The most distinctive residue of this site is a leucine on the target, set at the start of a helix with a glutamate beside it and a lysine just before. The target is nodulation protein L, a bacterial acetyltransferase that helps make the signals rhizobia send to legume roots. No laboratory affinity data support what follows: structures and outcomes alike are computed predictions.

Target sequence: MPIKSEKQKMLSGELFNPSDSQLSDERNRTKKLCFQLNQTCPTKIELRRAIIQEIMQSESGGYIESPFNCDYGYNIKAGKNLYINHGCTILDGNQINIGDNCLIAPGVVIATVNHPHDPTIRATWLEYALPINIGNDVWIGANATICPGVTIGSNCIVAAGSLVNNDLPANTVCGGVPAKVLKNNPPQ

Starting binder, a minibinder of 66 residues: SEERRRRALRRLVYLYMEDPGMSDDVADSVAKAIRSGNPEEEARAALSKHFSPEETDRHMAFIFAD

This is the structural model for those sequences.
């Protein structure tokens, strides 16, 4: 394999330099779009939809309440009927796959980006990003934090204020810091 | 086509971000038009309520150019 670009490193989960010019330009494009979305009157539904489509570079049917911020936008891969409530932040240095009919409550943070535990390496400002997978029909409660590399199974409910730092099984209600299974959520 | 619609919406967002004369109201009306069954006719109608004929022609050309 020839020398990997920093974007290739980022998307493969390797340590990468976020100051790389391509990555910086891509984040700046997305930051400008998020800024515009957050300044656009909430009653201008079609305009807001157009801006959201530019942020995510897709025709997906999601609806996003402001304020909203993300790093790249194009790594957010959502199914049908995504709803993201006010004050959410999505750090999408790697893929964030979200299934159909997901509800993301206010103040949720979904972050793929992490830093090495070794402070000598961290001082180089290198990062890595691990993908996040969220199934269908998931409800993430207000102010929950979704950590790098986790999978949340379909029909999972994540209680408000939870820290999700490990995989959560399908068809459960989970919560806490760290989040654990609290009870079953059987399919209807 | 969906690709042509996508391109027009992208160009509209660019104008909205860069042209101080492109208000939220006008941009929203043009976005509705682009998603309608007769996008160019409806977009022109929306733009012409707020821009001169010359400005309307320029914006139409930019948004819908191939």

The leucine is the target's Leu47. In the starting model, two binder helices covered it and its surroundings. Helix 1 ran from the target's acidic Glu54 and Glu59, which faced the binder's Arg5, Arg6 and Arg10, to a greasier stretch around Ala50, Ile51 and Leu33, met by the binder's Val13, Tyr16 and Met17. Helix 2 placed Asp24, Asp25 and Asp28 near the target's Lys44 and the start of its helix, then Ala31, Lys32 and Arg35 near Glu46.

## Trial 1: Arg10Tyr/Tyr16Gln/Asp28Glu/Arg35Tyr

Binding was evaluated for Arg10Tyr/Tyr16Gln/Asp28Glu/Arg35Tyr, which was predicted to hurt binding badly, so the starting design remained the best design so far. Before the change, Arg10 lay against the target's Glu54, Tyr16 covered Gln36, Leu47 and Ile51, Asp28 bonded to the backbone of Ile45, Glu46 and Leu47, and Arg35 paired with Glu46. The variant could not be placed on the target with confidence, so its new contacts are unknown. Losing two positive charges near target glutamates may have contributed, but the four mutations cannot be separated.

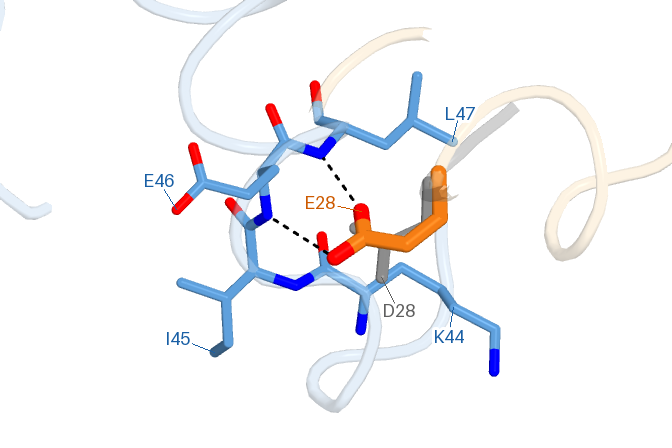
Close-up of Asp28Glu, with the old side chain in gray, the new one in orange, and the target's Lys44, Ile45, Glu46 and Leu47 in blue. Dashes in these pictures mark polar contacts in a single prediction; only those that persist from model to model count as bonds in the text.

## Trial 2: Arg6Asn

Arg6Asn likely makes the binder, relative to the best design so far, neither tighter nor looser, and it was not carried forward. Arg6, near the start of helix 1, had formed a salt bridge with the target's Glu54 and lain against Gln53, with a side-chain hydrogen bond to that residue's backbone. Asn6 instead hydrogen-bonded to and rested on Glu59. A polar side chain could still satisfy an acidic neighbor, which may be why the loss of charge cost so little.

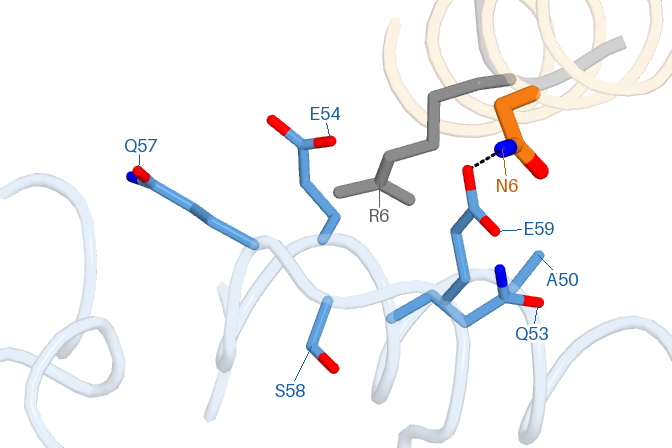
Close-up of Arg6Asn with the target's Ala50, Gln53, Glu54, Gln57, Ser58 and Glu59.

## Trial 3: Val13Trp

When Val13Trp was introduced into the best design so far, binding to the target was predicted to be greatly weakened, and the mutation was dropped. Val13 sat in the middle of helix 1, against the target's Ala50, Ile51 and Glu54. With Trp13 the model found no reliable placement for the binder. The likeliest reason is size: tryptophan is far bulkier than valine, and this part of the interface may have had no space for it.

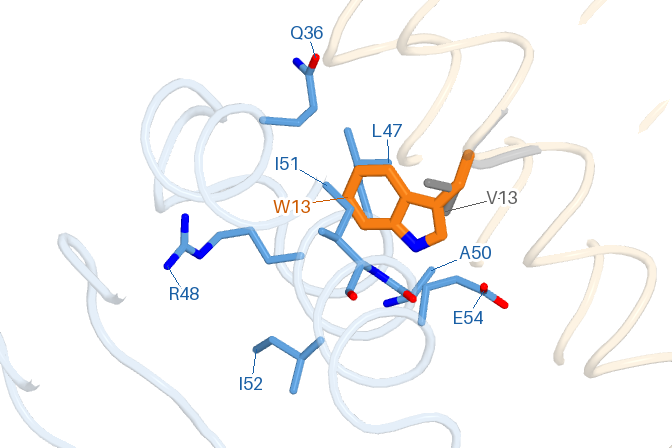
Close-up of Val13Trp, laid onto the earlier design's pose, with the target's Gln36, Leu47, Arg48, Ala50, Ile51, Ile52 and Glu54.

## Trial 4: Arg6Tyr/Asp24Tyr/Ala31Thr/Lys32Tyr

The predicted affinity conferred by Arg6Tyr/Asp24Tyr/Ala31Thr/Lys32Tyr trailed that of the best design so far by a wide margin, and the design stayed as it was. Arg6 had served Gln53 and Glu54 of the target. On helix 2, Asp24 had bonded to the backbone of Cys41 and touched Lys44, while Ala31 and Lys32 had rested on Glu46. No trustworthy complex emerged for the variant. Three added aromatic rings brought much bulk and removed charge, a plausible cause, though no single mutation can be blamed.

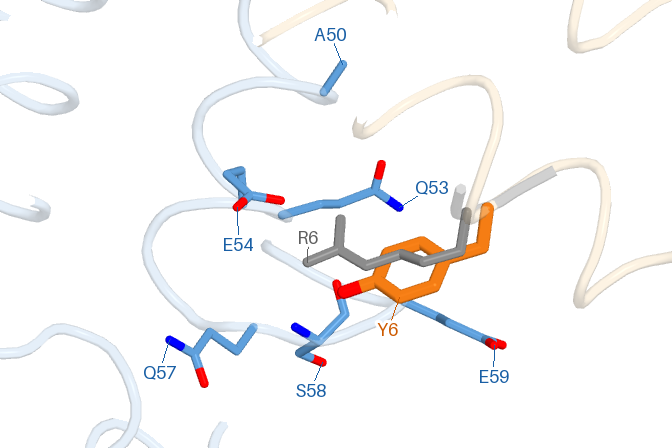
Close-up of Arg6Tyr with the target's Ala50, Gln53, Glu54, Gln57, Ser58 and Glu59.

## Trial 5: Tyr16Asp/Ala27Ser/Ala31Gln/Lys32Glu

Predicted affinity after Tyr16Asp/Ala27Ser/Ala31Gln/Lys32Glu stood far below that of the best design so far, which was kept. Tyr16 had covered the target's Gln36, Leu47 and Ile51 and hydrogen-bonded to Thr40. Ala27 had touched Leu47, and Ala31 and Lys32 had lain on Glu46. The variant's position on the target was too uncertain to read. Aspartate is a poor partner for leucine and isoleucine, and Glu32 would have put a negative charge near Glu46; either could have mattered.

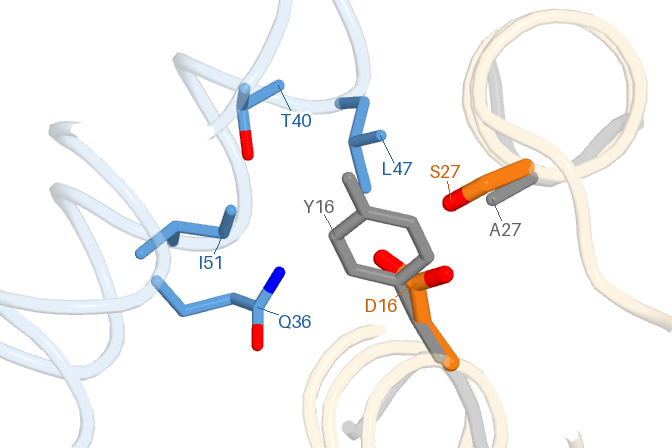
Close-up of Tyr16Asp and Ala27Ser, laid onto the earlier design's pose, with the target's Gln36, Thr40, Leu47 and Ile51.

## Trial 6: Arg10His

Adding Arg10His to the binder should make binding no different, by prediction, and the best design so far was unchanged. Arg10, on helix 1, had lain against the target's Glu54. His10 kept that contact and added a hydrogen bond to the same residue. Elsewhere, the binder's Leu9 lost its contact with Ala50, and Asp24 lost its bond to the Cys41 backbone. The new bond and these losses may roughly have offset each other.

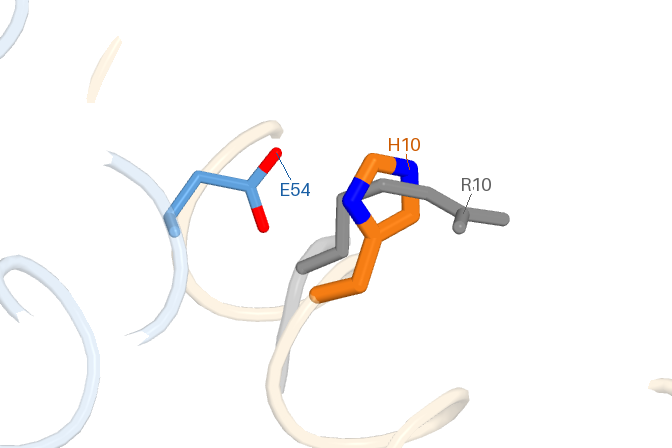
Close-up of Arg10His with the target's Glu54.

## Trial 7: Asp28Ala

Binding was evaluated for Asp28Ala, which was predicted to hurt binding badly; the best design so far stood. Asp28 sat mid-interface on helix 2, where its side chain hydrogen-bonded to the backbone of the target's Ile45, Glu46 and Leu47 and also touched Lys44. Alanine has no polar group with which to make those bonds. The variant gave no dependable complex, and since this was a single mutation, the predicted loss traces to position 28 itself.

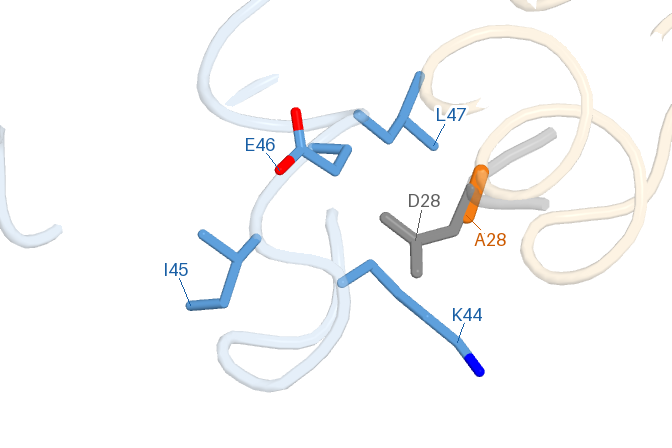
Close-up of Asp28Ala with the target's Lys44, Ile45, Glu46 and Leu47.

## Trial 8: Tyr16Arg

Tyr16Arg likely makes the binder, relative to the best design so far, a looser binder, and it was set aside. Arg16 kept the hydrogen bond to the target's Thr40 but gave up the contacts Tyr16 had made with Gln36, Leu47 and Ile51. Nearby, Asp24 moved onto Leu47 and lost both Lys44 and the Cys41 backbone. A charged side chain is a weaker match than an aromatic ring for a leucine and an isoleucine, which probably explains the result.

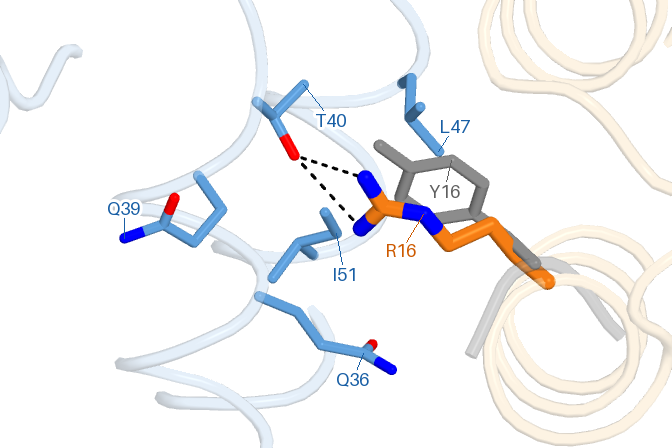
Close-up of Tyr16Arg with the target's Gln36, Gln39, Thr40, Leu47 and Ile51.

## Trial 9: Ser29Gly/Ala43Ser/His50Gln/His59Phe

When Ser29Gly/Ala43Ser/His50Gln/His59Phe was introduced into the best design so far, binding to the target was predicted to be left essentially unchanged, and the earlier design was retained. These residues, spread over helices 2, 3 and 4, had no steady contact with the target before or after. Being away from the interface probably explains the small effect. Even so, Leu9 lost Ala50, and Tyr16 lost Ile51 and its bond to Thr40, changes that the mutated residues' own contacts don't explain.

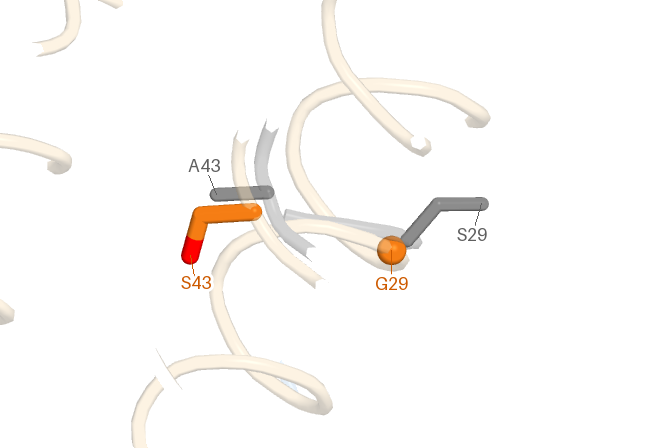
Close-up of Ser29Gly and Ala43Ser, with no target residue close enough to be drawn.

## Trial 10: Asp28Leu

The predicted affinity conferred by Asp28Leu trailed that of the best design so far by a wide margin, and aspartate was kept. Leucine is larger than the alanine tried earlier here, but it is just as unable to hydrogen-bond through its side chain to the target's Ile45, Glu46 and Leu47 backbone. Once more, the model could not settle on a complex. Lost polarity, rather than lost size, is the reason that fits both mutations.

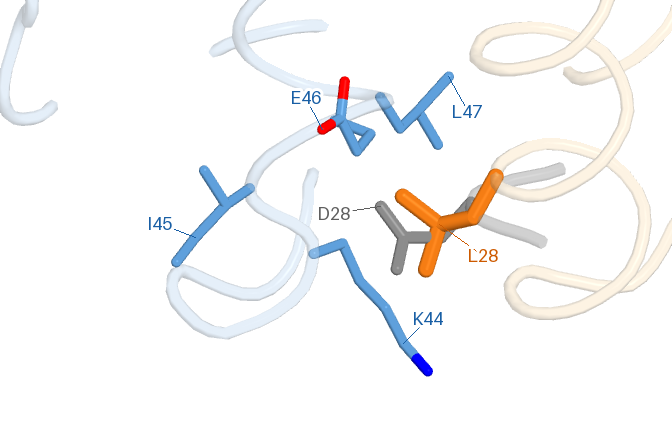
Close-up of Asp28Leu with the target's Lys44, Ile45, Glu46 and Leu47.

## Trial 11: Arg10Tyr/Val13Ile/Asp24Met/Asp28Tyr

Predicted affinity after Arg10Tyr/Val13Ile/Asp24Met/Asp28Tyr stood far below that of the best design so far, which was again kept. The mutations replaced Arg10 beside the target's Glu54, Val13 against Ala50, Ile51 and Glu54, and two helix 2 aspartates that had met Lys44 and nearby backbone. The predicted arrangement was too unsure to yield contacts. Removing two negative charges near Lys44 is a likely contributor, but the set does not show what any one mutation did.

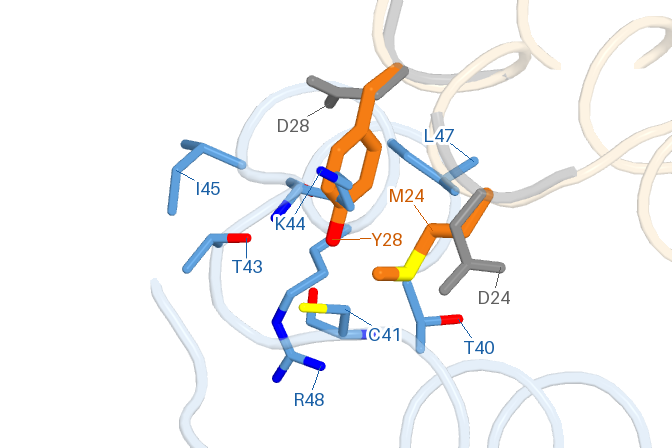
Close-up of Asp28Tyr and Asp24Met, laid onto the earlier design's pose, with the target's Thr40, Cys41, Thr43, Lys44, Ile45, Leu47 and Arg48.

## Trial 12: Arg6Asp/Val13Pro/Asp28Glu/Ala31Arg

Adding Arg6Asp/Val13Pro/Asp28Glu/Ala31Arg to the binder should make binding much weaker, by prediction, and nothing was carried forward. Arg6 had paired with the target's Glu54, Val13 had filled the space by Ala50 and Ile51, Asp28 had held the backbone at the start of the helix, and Ala31 had touched Glu46. The new complex could not be resolved with confidence. Proline tends to break a helix, so Val13Pro is a strong suspect, though not an isolated one.

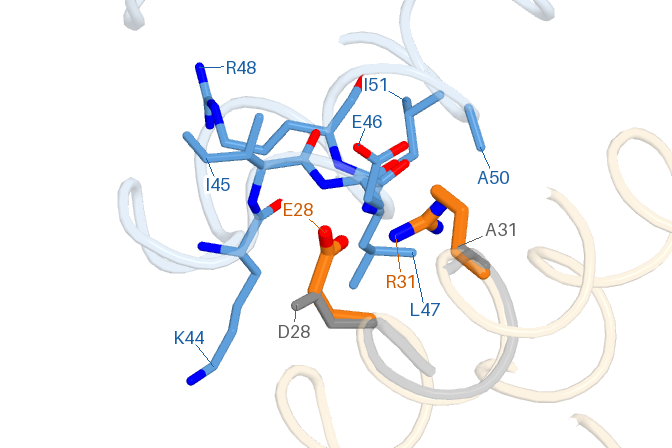
Close-up of Asp28Glu and Ala31Arg, laid onto the earlier design's pose, with the target's Lys44, Ile45, Glu46, Leu47, Arg48, Ala50 and Ile51.

## Trial 13: Arg6Met

Binding was evaluated for Arg6Met, which was predicted to help binding, and the mutant became the best design so far. Met6 gave up the salt bridge to the target's Glu54 and the bond to the Gln53 backbone, but lay across Gln53, Ser58 and Glu59. Asp24 also lost its bond to the Cys41 backbone. Methionine's long, flexible, uncharged side chain may have suited broad contact here better than a charge did.

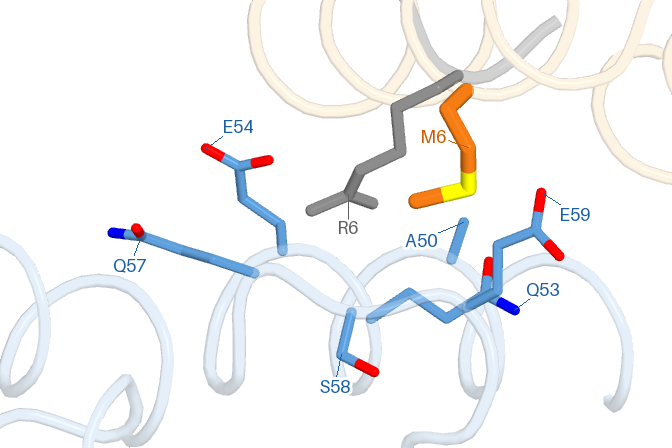
Close-up of Arg6Met with the target's Ala50, Gln53, Glu54, Gln57, Ser58 and Glu59.

## Trial 14: Asp24Lys

Asp24Lys likely makes the binder, relative to the best design so far, a looser binder, so the Met6 design was kept. Asp24, at the start of helix 2, had touched the target's Lys44. Lys24 left that residue, hydrogen-bonded to Gln36 and Thr40, and rested on Thr40 and Leu47. On helix 1, Val13 gained Glu54 but lost Ile51, Tyr16 also lost Ile51, and Leu9 lost Ala50. Two like charges repel, so a lysine near Lys44 was probably poorly placed despite its new bonds.

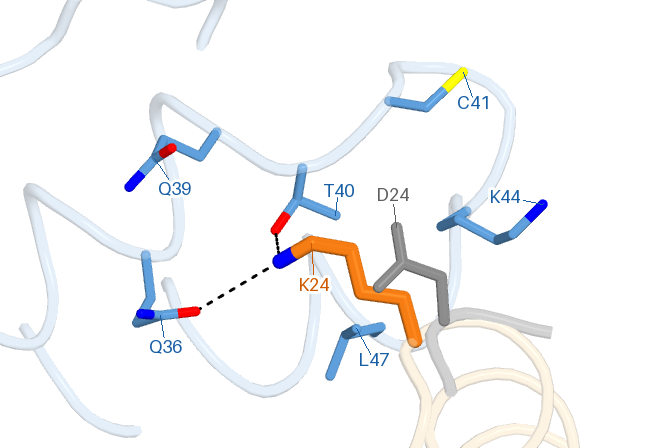
Close-up of Asp24Lys with the target's Gln36, Gln39, Thr40, Cys41, Lys44 and Leu47.

## Trial 15: Tyr16Ile

When Tyr16Ile was introduced into the best design so far, binding to the target was predicted to be weakened, and tyrosine stayed. Ile16 still touched Gln36, Leu47 and Ile51, the same three target residues as before. Elsewhere, Arg5 lost its salt bridge with Glu59, and Asp24 exchanged Lys44 for Leu47. Isoleucine is greasy but has no aromatic ring, a loss it shares with Tyr16Arg and a possible reason for both results.

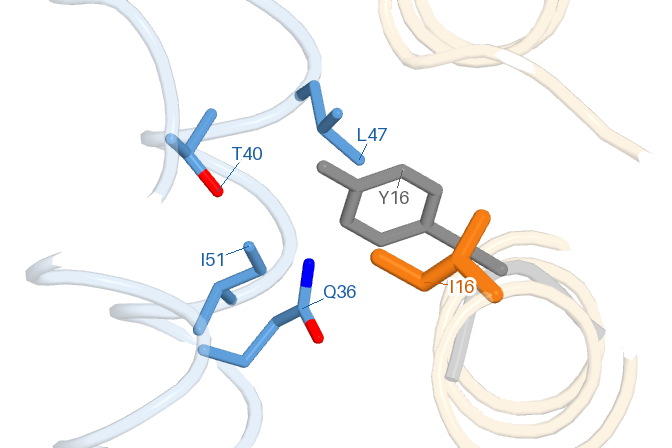
Close-up of Tyr16Ile with the target's Gln36, Thr40, Leu47 and Ile51.

## Trial 16: Asp24Gln

The predicted affinity conferred by Asp24Gln exceeded that of the best design so far, and the mutation was carried forward alongside Met6. Gln24 kept the contact with the target's Lys44, added Thr40 and Leu47, and hydrogen-bonded through its side chain to the backbone of Gln39 and Cys41. Tyr16 lost its contact with Gln36. Glutamine is polar without being charged, so it could bond to the backbone without repelling Lys44, as Lys24 probably had.

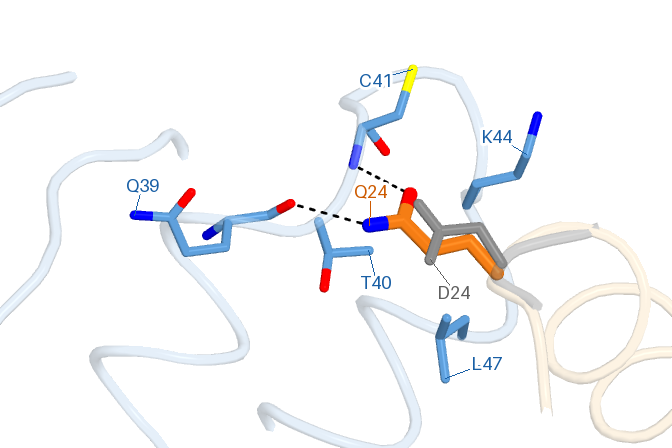
Close-up of Asp24Gln with the target's Gln39, Thr40, Cys41, Lys44 and Leu47.

## Trial 17: Arg5Met/Met6Arg/Phe62Asn/Ile63Leu

Predicted affinity after Arg5Met/Met6Arg/Phe62Asn/Ile63Leu stood above that of the best design so far, and all four mutations were carried forward. Arg5 had paired with the target's Glu59; now Arg6 did so, while Met5 had no steady contact. Positions 62 and 63, on helix 4, touched nothing before or after. Tyr14 gained a hydrogen bond to and contact with Glu54, while Leu9 lost Ala50 and Gln24 lost Leu47. The positive charge facing Glu59 was thus kept, but the contacts don't show which mutation produced the gain.

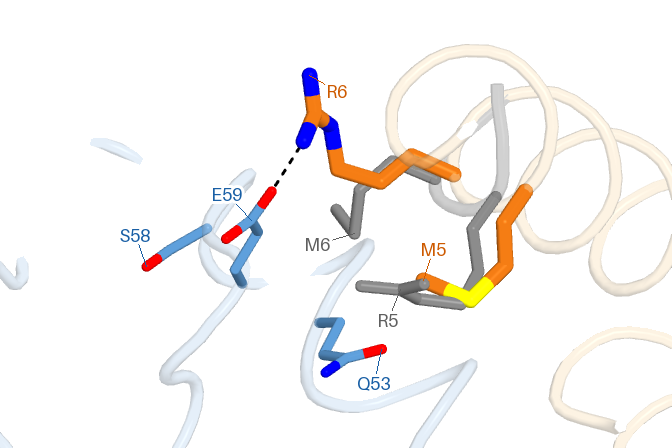
Close-up of Met6Arg and Arg5Met with the target's Gln53, Ser58 and Glu59.

## Trial 18: Arg6His

Adding Arg6His to the binder should make binding no different, by prediction, so Arg6 was kept. His6 still rested on the target's Glu59 but no longer formed the salt bridge, and Leu9 regained its contact with Ala50. That regained contact may have made up for the lost charge pairing.

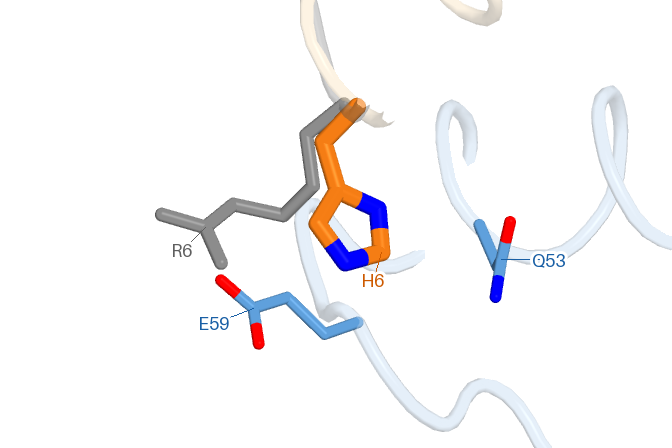
Close-up of Arg6His with the target's Gln53 and Glu59.

## The design after the last trial

The overall best was the design from trial 17, predicted to bind far better than the start. It differed from the start by Arg5Met, Asp24Gln, Phe62Asn and Ile63Leu; position 6 had returned to arginine.

Final binder: SEERMRRALRRLVYLYMEDPGMSQDVADSVAKAIRSGNPEEEARAALSKHFSPEETDRHMANLFAD

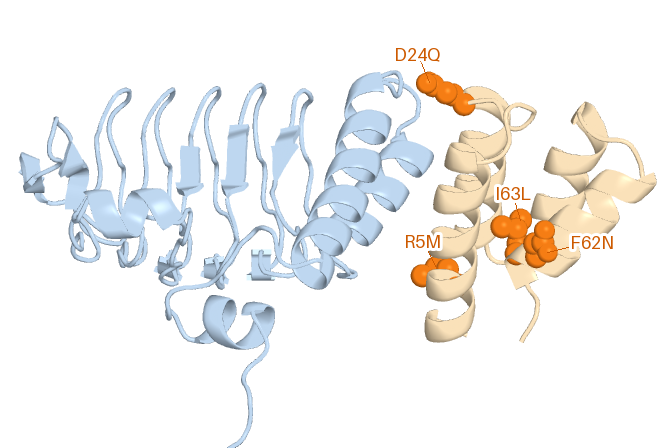
The whole final complex, with the target in pale blue, the binder in pale orange, and the side chains that differ from the start as orange spheres.

## What this target wants from a binder

The predictions favor, above all, an aspartate at binder position 28, facing the backbone of the target's Ile45, Glu46 and Leu47. Alanine and leucine each failed there alone. Glutamate and tyrosine appeared only in failed groups, so they are doubtful rather than excluded.

Position 16 favors tyrosine over Leu47 and Ile51: arginine and isoleucine were each predicted to be weaker. Position 13 favors a small, greasy side chain such as valine. Tryptophan alone was too much; isoleucine and proline were never tested by themselves.

Position 24, beside Lys44 and the Gln39 to Cys41 loop, favors a polar, uncharged glutamine over aspartate, and aspartate over lysine. Position 6 is more forgiving. Asparagine matched the original arginine, methionine improved on it, and histidine later matched arginine in the final setting. Tyrosine and aspartate there came only in failed groups. Position 10 accepted histidine in place of arginine beside Glu54.

At positions 27, 31, 32 and 35, changes came only within failed groups, so keeping the original residues is the cautious choice. Mutations away from the interface at 29, 43, 50 and 59 made no predicted difference together.

The choices to avoid are greasy side chains at position 28, large bulk at position 13, and positive charge beside Lys44.